# A helical minibinder against a Hymenobacter DUF2314 protein

The target is a DUF2314 domain-containing protein from Hymenobacter.

Target sequence: MRYCLCLLLAAFLATPVLGQQPVPASIAALVGQLEQNADEKLPEAPLKEARRTFAQTRQRYSRGLPPGSQLYLTAQILNEAAVPEPVVVRVASWEAGRVVGHIVRLHSDGTSVAAAPAEFEEAAVLDWALLRPNGSEEGNHLGKFLELEERLAALSDH

Starting sequence of the 66-residue binder: QRDLDDEENEEEEAAANALASARFLAMYLLKKALKRNGGDEDSPDKIAEILPIIAEYMQEQIEEVQ

This is the structural model for those sequences.
């Protein structure tokens, strides 16, 4: 039917918004920090706190998060050159120790989207961030640590 | 019900963990910032600059758990 083609075109035009929805500002900032500091070792202190609280967070996810919540994980994943790289992933599913989701990337115009597919074991996870619809955030130990560190660095002597 | 009691305990534990993490990391960075200024004797002026930033961070974290 020719109406099926029109519906498909309308659906594609309507759904590209979902594939291009921006991530929360705190997640975009984390991705920017990781890209800016790609050659630097990650600070251990926030990763230690993420590990300490990880099992509880995993259990909360498995029981079901409130509607509208988004879970992001920072994980070590092999990049195109087969080199481990920390990336931020918006979680689509997390079952039996296996995480499936989409990698958050920054575009050259400063926007960010979770578009590239990723699949990894939970052992690769470095940090977690739970975002609620009301804008509140749990976790994101790495992002919050880097933000506070940046604020303190801006106090350069003059 | 029991499910409601379990959910309330989970929220309390998550809030406590969040504040413990924030306190630990803020104290870590406070100590690091004080050392970067060439020693601790430097100090009322630098402390006066650093502490408001740490305090604002902690207030933000407290509000996040409410």
């Amino acid at each position: 039917m020719r109406y099926c083609l029109c519906l498909l075109l309308a659906a594609f035009l309507a759904t590209p918004v979902l594939g291009q929805q921006p991530v929360p500002a705190s997640i975009a900032a984390l991705v920017g920090q990781l890209e800016q500091n790609a050659d630097e070792k990650l600070p251990e202190a926030p990763l230690k706190e993420a590990r300490r609280t990880f099992a509880q967070t995993r259990q909360r996810y498995s029981r079901g998060l409130p509607p509208g919540s988004q879970l992001y994980l920072t994980a070590q994943i092999l990049n195109e050159a087969a080199v481990p790289e920390p990336v931020v992933v918006r979680v689509a599913s997390w079952e039996a120790g296996r995480v499936v989701g989409h990698i958050v990337r920054l575009h050259s115009d400063g926007t960010s989207v979770a578009a590239a597919p990723a699949e990894f074991e939970e052992a690769a996870v470095l940090d977690w961030a739970l975002l609620r619809p009301n804008g509140s955030e749990e976790g994101n130990h790495l992002g919050k640590f880097l933000e506070l560190e940046e604020r303190l660095a801006a106090l350069s002597d003059h | 019900q029991r499910d409601l009691d379990d959910e309330e305990n989970e929220e309390e534990e998550a809030a406590a963990n969040a504040l413990a993490s924030a306190r630990f990391l803020a104290m870590y960075l406070l100590k690091k910032a004080l050392k970067r200024n060439g020693g601790d004797e430097d100090s009322p002026d630098k402390i006066a600059e650093i502490l408001p930033i740490i305090a604002e961070y902690m207030q933000e974290q407290i509000e996040e758990v409410q």

The site is mostly helical. One stretch of the target presents A45 and P46, followed by the polar E49, R52, T53, Q56, R60 and R63. Another presents the hydrophobic F145, L148, L152 and L155 among the charged K144, E149 and R151, with strand residues S136 to E138 nearby. Helix 1 of the binder meets both stretches, while helix 2 follows the second and reaches the strand.

All structures, and all judgments of whether a mutation strengthens, weakens or maintains binding, come from computation rather than measurement. Each variant is built on and compared with the template, the best design at that point.

## The N-terminus and the polar margins

The first variant, Q1N, shortens a binder loop residue that has no lasting contact with the target. It is predicted to be neutral, and the template is unchanged. N1 is equally unengaged, which probably explains why either amide serves.

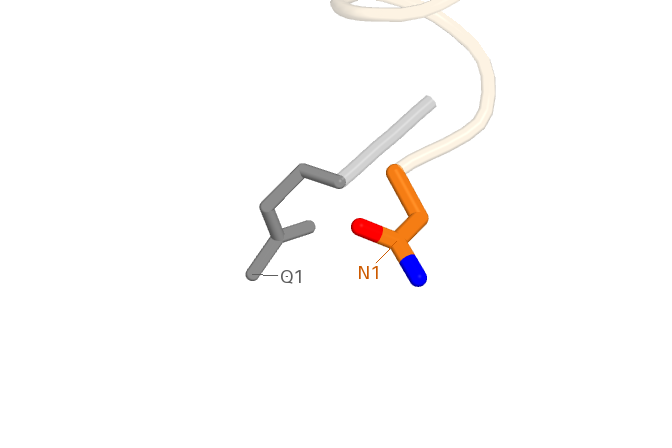
Q1N, with no target residue near enough to draw; close-ups show the old side chain in gray, the new one in orange and target residues in blue. Throughout, dashed lines are the polar contacts of just the one model drawn; the description keeps to bonds found in a majority of the models.

D5N removes a negative charge early in helix 1, again from a residue without a steady partner on the target. The mutation is predicted to diminish binding and is dropped. N5 gains no contact, and binder E10 no longer rests against target R60. Aspartate often stabilizes the start of a helix, so the effect may be indirect.

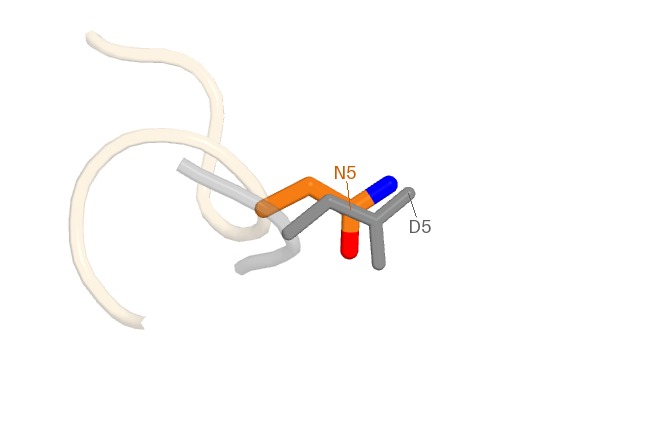
D5N, with no target residue close enough to be shown.

E13Q/Q61H alters both helices. Binder E13 lies against target Q56 and hydrogen-bonds to it, and binder Q61 does the same with target K144. The pair is predicted to be strongly deleterious and is discarded. The variant cannot be placed reliably on the target, so its contacts are unknown. Histidine may fail to reproduce the glutamine's reach, but either mutation could be responsible.

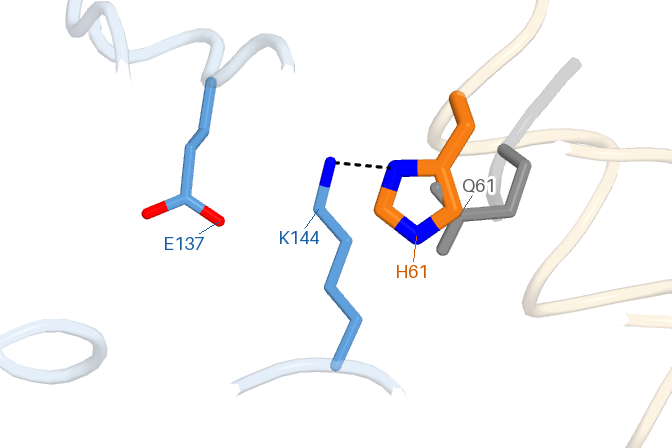
Q61H, shown with target E137 and K144.

E64G removes a helix 2 side chain that touches target E137 and hydrogen-bonds to its backbone. The result is a large predicted loss, so E64 stays. G64 still bonds to that residue, backbone to backbone, but binder E13 loses its hydrogen bond to target Q56, and binder N17 parts from target R52 and T53. A flexible glycine may loosen the helix end and shift how the whole binder sits.

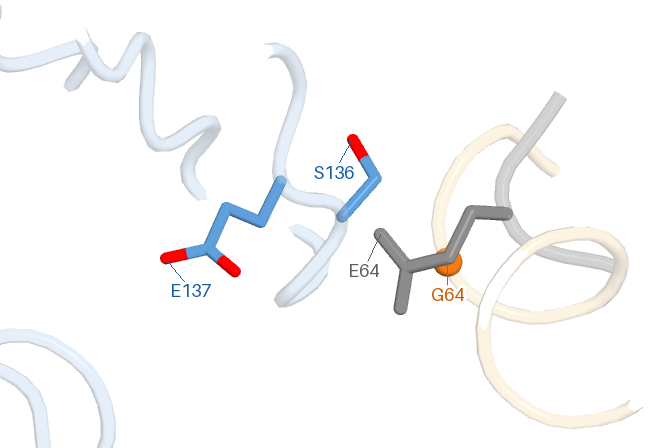
E64G beside target S136 and E137.

A14L/E64V replaces the same glutamate with valine and enlarges binder A14, which only grazes target R60 and E138. This variant is predicted to destabilize the complex greatly and is set aside. L14 lies against target Q56 and R60, and V64 makes the same backbone bond as glycine. However, binder E10 leaves target R60, and the hydrogen bonds from binder E13 to target Q56 and binder N17 to target R52 disappear. Both replacements of E64 are consistent with a role in holding the pose, although the leucine may also crowd its neighbors.

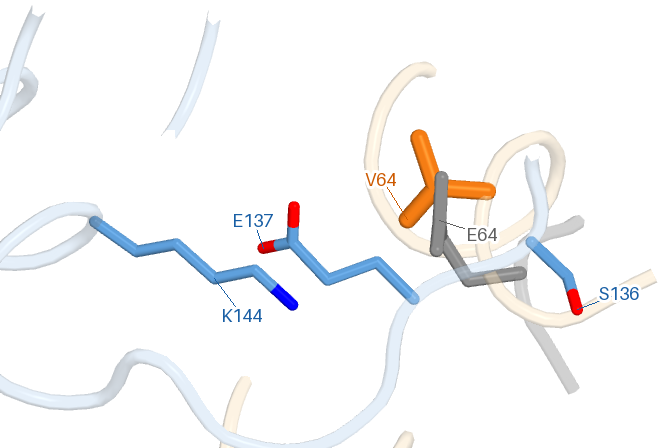
E64V with target S136, E137 and K144.

## Helix 1 and the hydrophobic patch

K32R changes a binder lysine that forms a salt bridge with target E149. It is predicted to boost binding, and the variant becomes the template. R32 keeps the bridge and also settles against the glutamate, plausibly because its longer side chain and broad guanidinium group meet the carboxylate more easily. The hydrogen bond from binder E13 to target Q56 lapses, which suggests that it is dispensable.

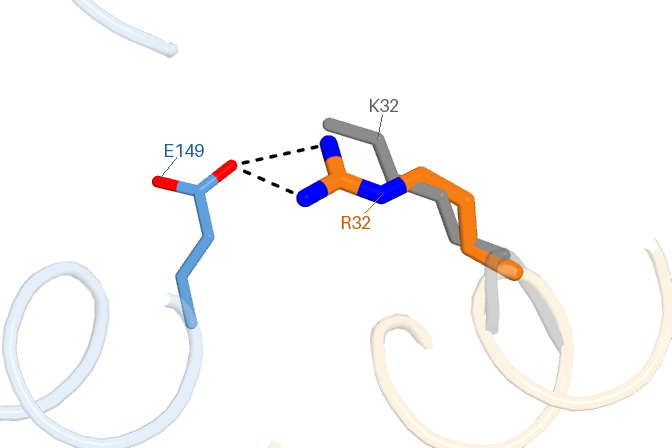
K32R and target E149.

S21K puts a long, cationic side chain in place of binder S21, which sits against target E49 and hydrogen-bonds to both it and target R52. The predicted loss is large, and the serine is retained. No dependable bound arrangement emerges. Although lysine could in principle pair with the glutamate, it probably cannot reproduce the serine's close-range bonding and may be repelled by the arginine.

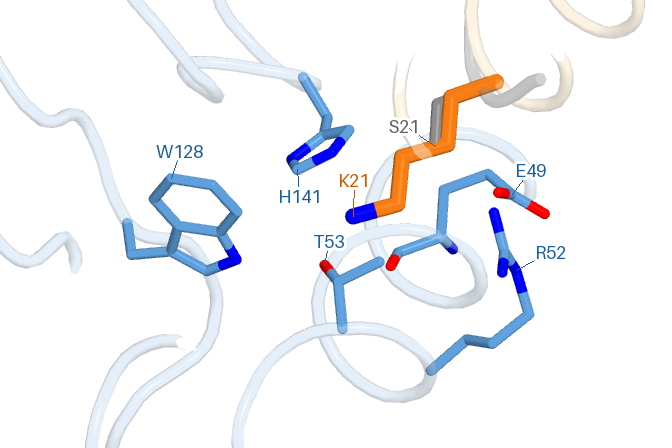
S21K laid onto the earlier design's pose, with target E49, R52, T53, W128 and H141.

R36F introduces an aromatic ring at a helix 1 position with no persistent target contact. It is predicted to be very harmful and is not kept. The variant's position on the target is uncertain, and the contacts do not explain the result.

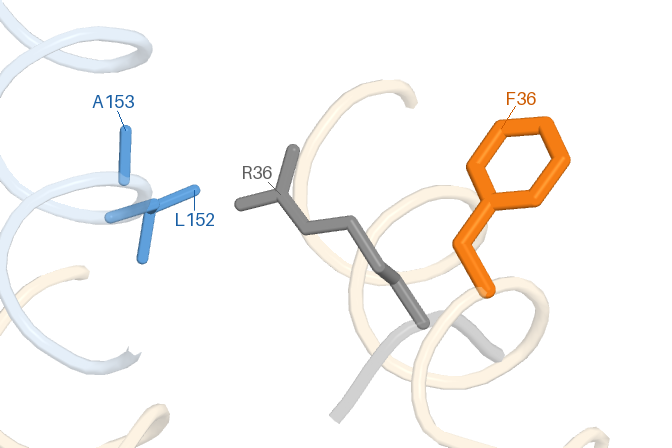
R36F near target L152 and A153.

Binder L29 nestles among target F145, L148 and E149, and L29Q makes it polar. Binding is predicted to diminish sharply, so the leucine remains. Q29 keeps those neighbors, reaches target L152 and hydrogen-bonds to the backbone of target F145. Binder L25 picks up target H141, while binder N17 loses target R52 and T53. The new hydrogen bond probably does not repay the cost of stripping water from an amide in such nonpolar surroundings.

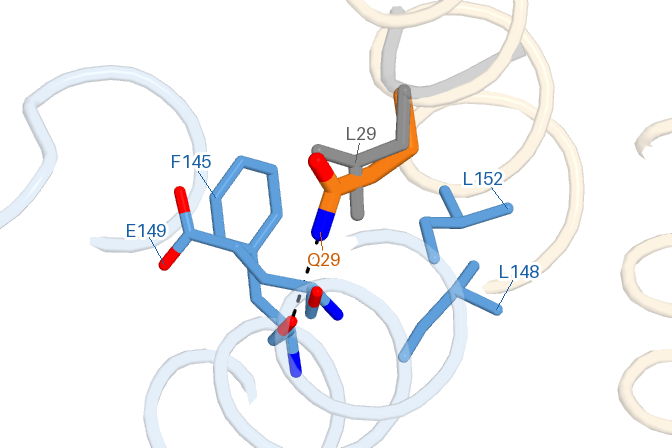
L29Q among target F145, L148, E149 and L152.

## The contact faces of both helices

N17E/E60R changes the charge of two binder residues. N17 hydrogen-bonds to target R52 and Q56 and touches target T53, while E60 forms a salt bridge with target R151. Together the mutations are predicted to be strongly deleterious, and neither is adopted. Binder E17 holds only a salt bridge to target R52. Binder R60 pairs with target E147 but lies near the like charge of target R151, which now pairs with binder E56. Binder I54 also loses target L152. The new ion pairs apparently cannot offset the repulsion and the lost hydrogen bonding and packing.

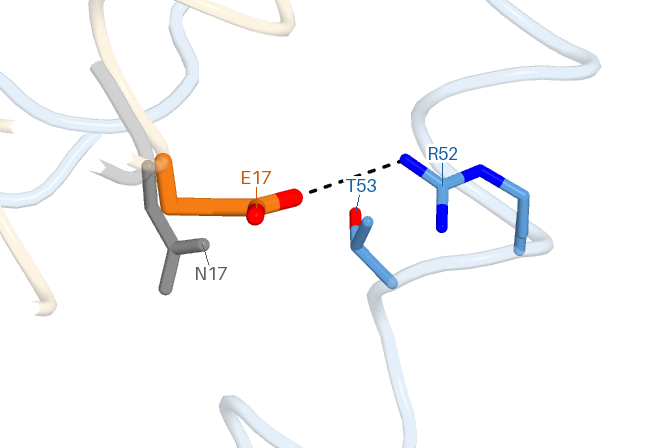
N17E with target R52 and T53, the old binder laid onto the new pose.

A26E/E60D adds a charge at binder A26, which just brushes target L148, and shortens the acid that pairs with target R151. A large predicted loss follows, leaving the template as it was. The model offers no trustworthy placement. A carboxylate beside the hydrophobic patch could be costly, as could an aspartate too short for the salt bridge, and the two effects cannot be separated.

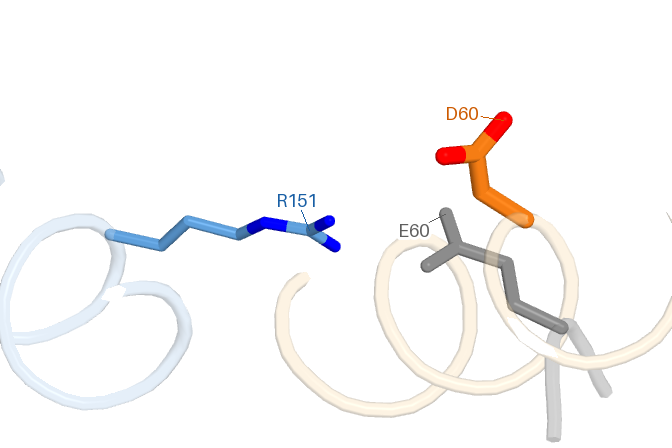
E60D laid onto the earlier design's pose, with target R151.

In the current template, binder E13 only skims target Q56, and E13F makes it aromatic. The mutation is predicted to destabilize the complex markedly and is rejected. F13 stays just as peripheral, while binder N17 slips from target T53. These small changes explain little, though trading a helix-friendly charge for an exposed ring may contribute.

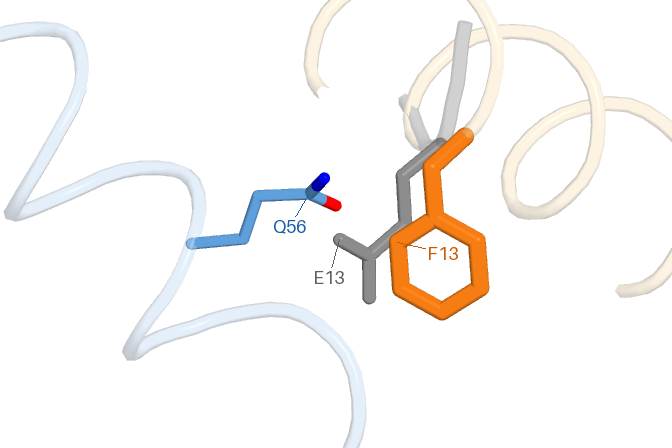
E13F next to target Q56.

S21A deletes only the hydroxyl through which binder S21 bonds to target E49 and R52. It is predicted to be very harmful, and S21 stays. The bound geometry cannot be established. Since both a smaller and a larger replacement fare badly, the hydroxyl itself probably matters, beyond any limit on space.

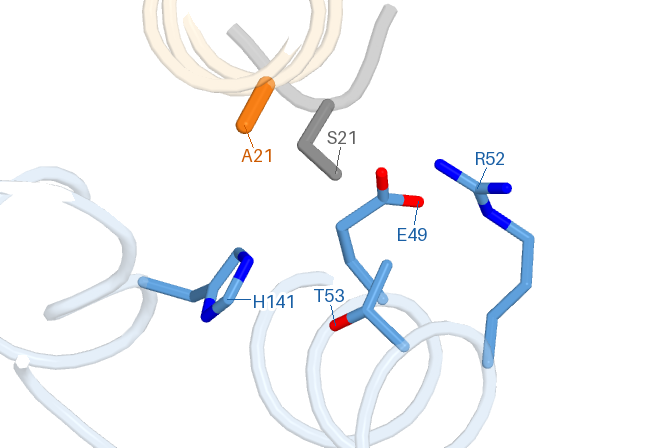
S21A with target E49, R52, T53 and H141.

A20Q/L29N lengthens binder A20, in marginal contact with target R52, and puts a short amide in place of the leucine that meets target F145, L148 and E149. The variant is predicted to diminish binding severely and is not carried forward. Q20 rests against target R52, and N29 makes the same contacts as Q29 did. Binder L25 gains target H141, but in helix 2, binder E49 leaves target L155 and binder I54 leaves target L152. The parallel with L29Q points to burial of a polar group, although A20Q is not tested alone.

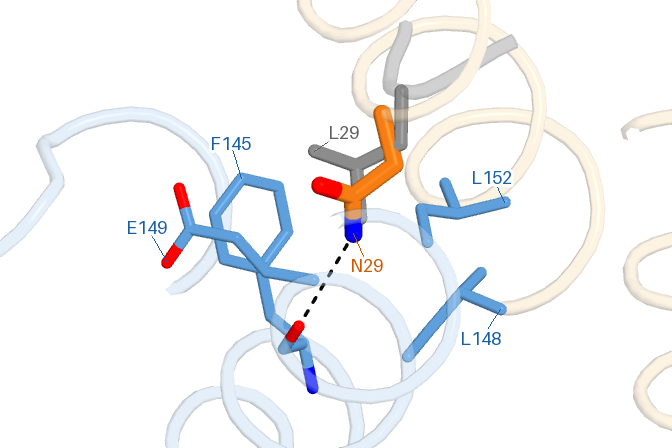
L29N among target F145, L148, E149 and L152.

A18E/Y57F places an acid at binder A18, which has no stable target contact, and removes the hydroxyl from binder Y57, which lies against target K144 and L148. The pair is predicted to be beneficial and joins K32R in the template. E18 forms a salt bridge with target K144, hydrogen-bonds to the backbone of target G139 and touches target E138 despite their like charges. F57 keeps the tyrosine's contacts, and binder L25 gains target H141. The new polar anchor may account for the gain, but a less polar ring beside the target leucine could also help, and neither mutation is isolated.

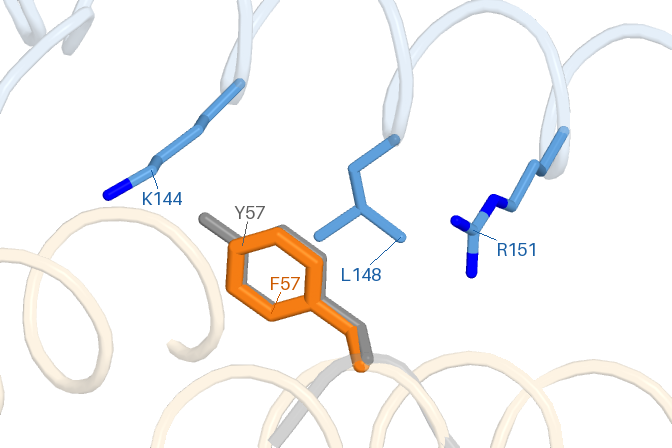
Y57F with target K144, L148 and R151.

## The N-terminus and the interface as a whole

Q1N is tried on this template, where binder Q1 still has no regular partner. It is predicted to be harmless but brings no gain, so it is not retained. N1 also stays clear of the target, as expected of a position outside the interface.

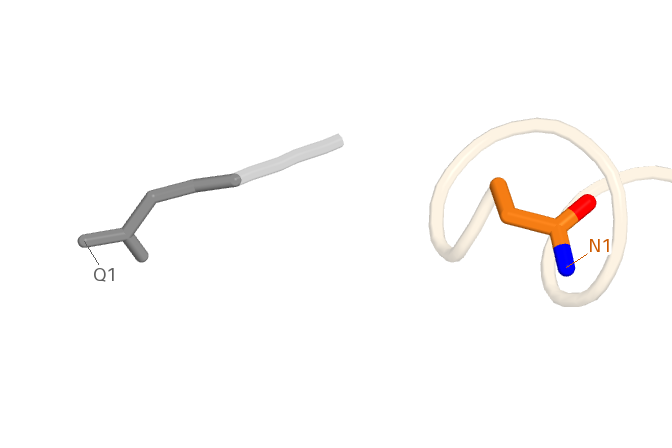
Q1N, the old binder laid onto the new pose, with no target residue near enough to draw.

The best design overall is A18E/K32R/Y57F, which is predicted to bind better than the starting design and has a confidently modelled interface.

Final sequence: QRDLDDEENEEEEAAANELASARFLAMYLLKRALKRNGGDEDSPDKIAEILPIIAEFMQEQIEEVQ

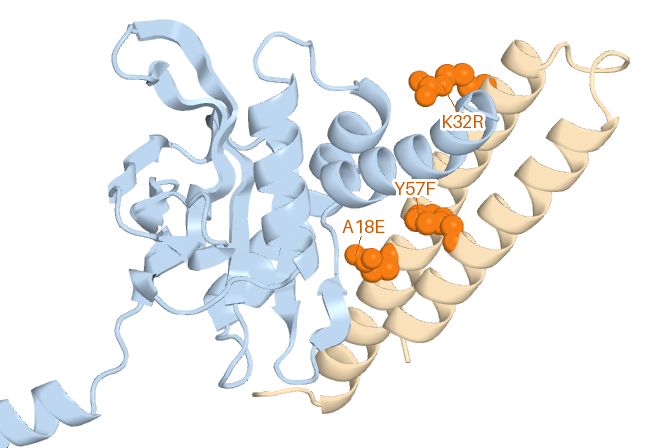
The final complex, with the target in pale blue, the binder in pale orange and the side chains that differ from the start as orange spheres.

The predictions favor a hydrophobic center in which binder L25, Y28 and L29 cover target F145 and its neighbors, while binder I50, I53, I54 and F57 line target L148, L152 and L155. Of these binder positions only 29 and 57 are varied: leucine is preferred to an amide at 29, and either aromatic ring makes the same contacts at 57.

Around this center, the predictions favor precisely placed polar groups. Binder S21 supplies a small hydroxyl to target E49 and R52, N17 an amide to target R52 and Q56, and Q61 an amide to target K144. Arginine at binder position 32 suits target E149, and glutamates at 18, 60 and 64 meet target K144, R151 and the E137 backbone, respectively. Support is most direct for binder positions 21, 29, 32 and 64, since 17, 18, 57, 60 and 61 change only in pairs.

The changes to avoid, by these predictions, are burying polar groups in the hydrophobic patch, losing the hydroxyl of binder S21 or the side chain of binder E64, and placing phenylalanine at peripheral binder positions 13 or 36. Even binder D5, which has no steady target contact, is better left charged.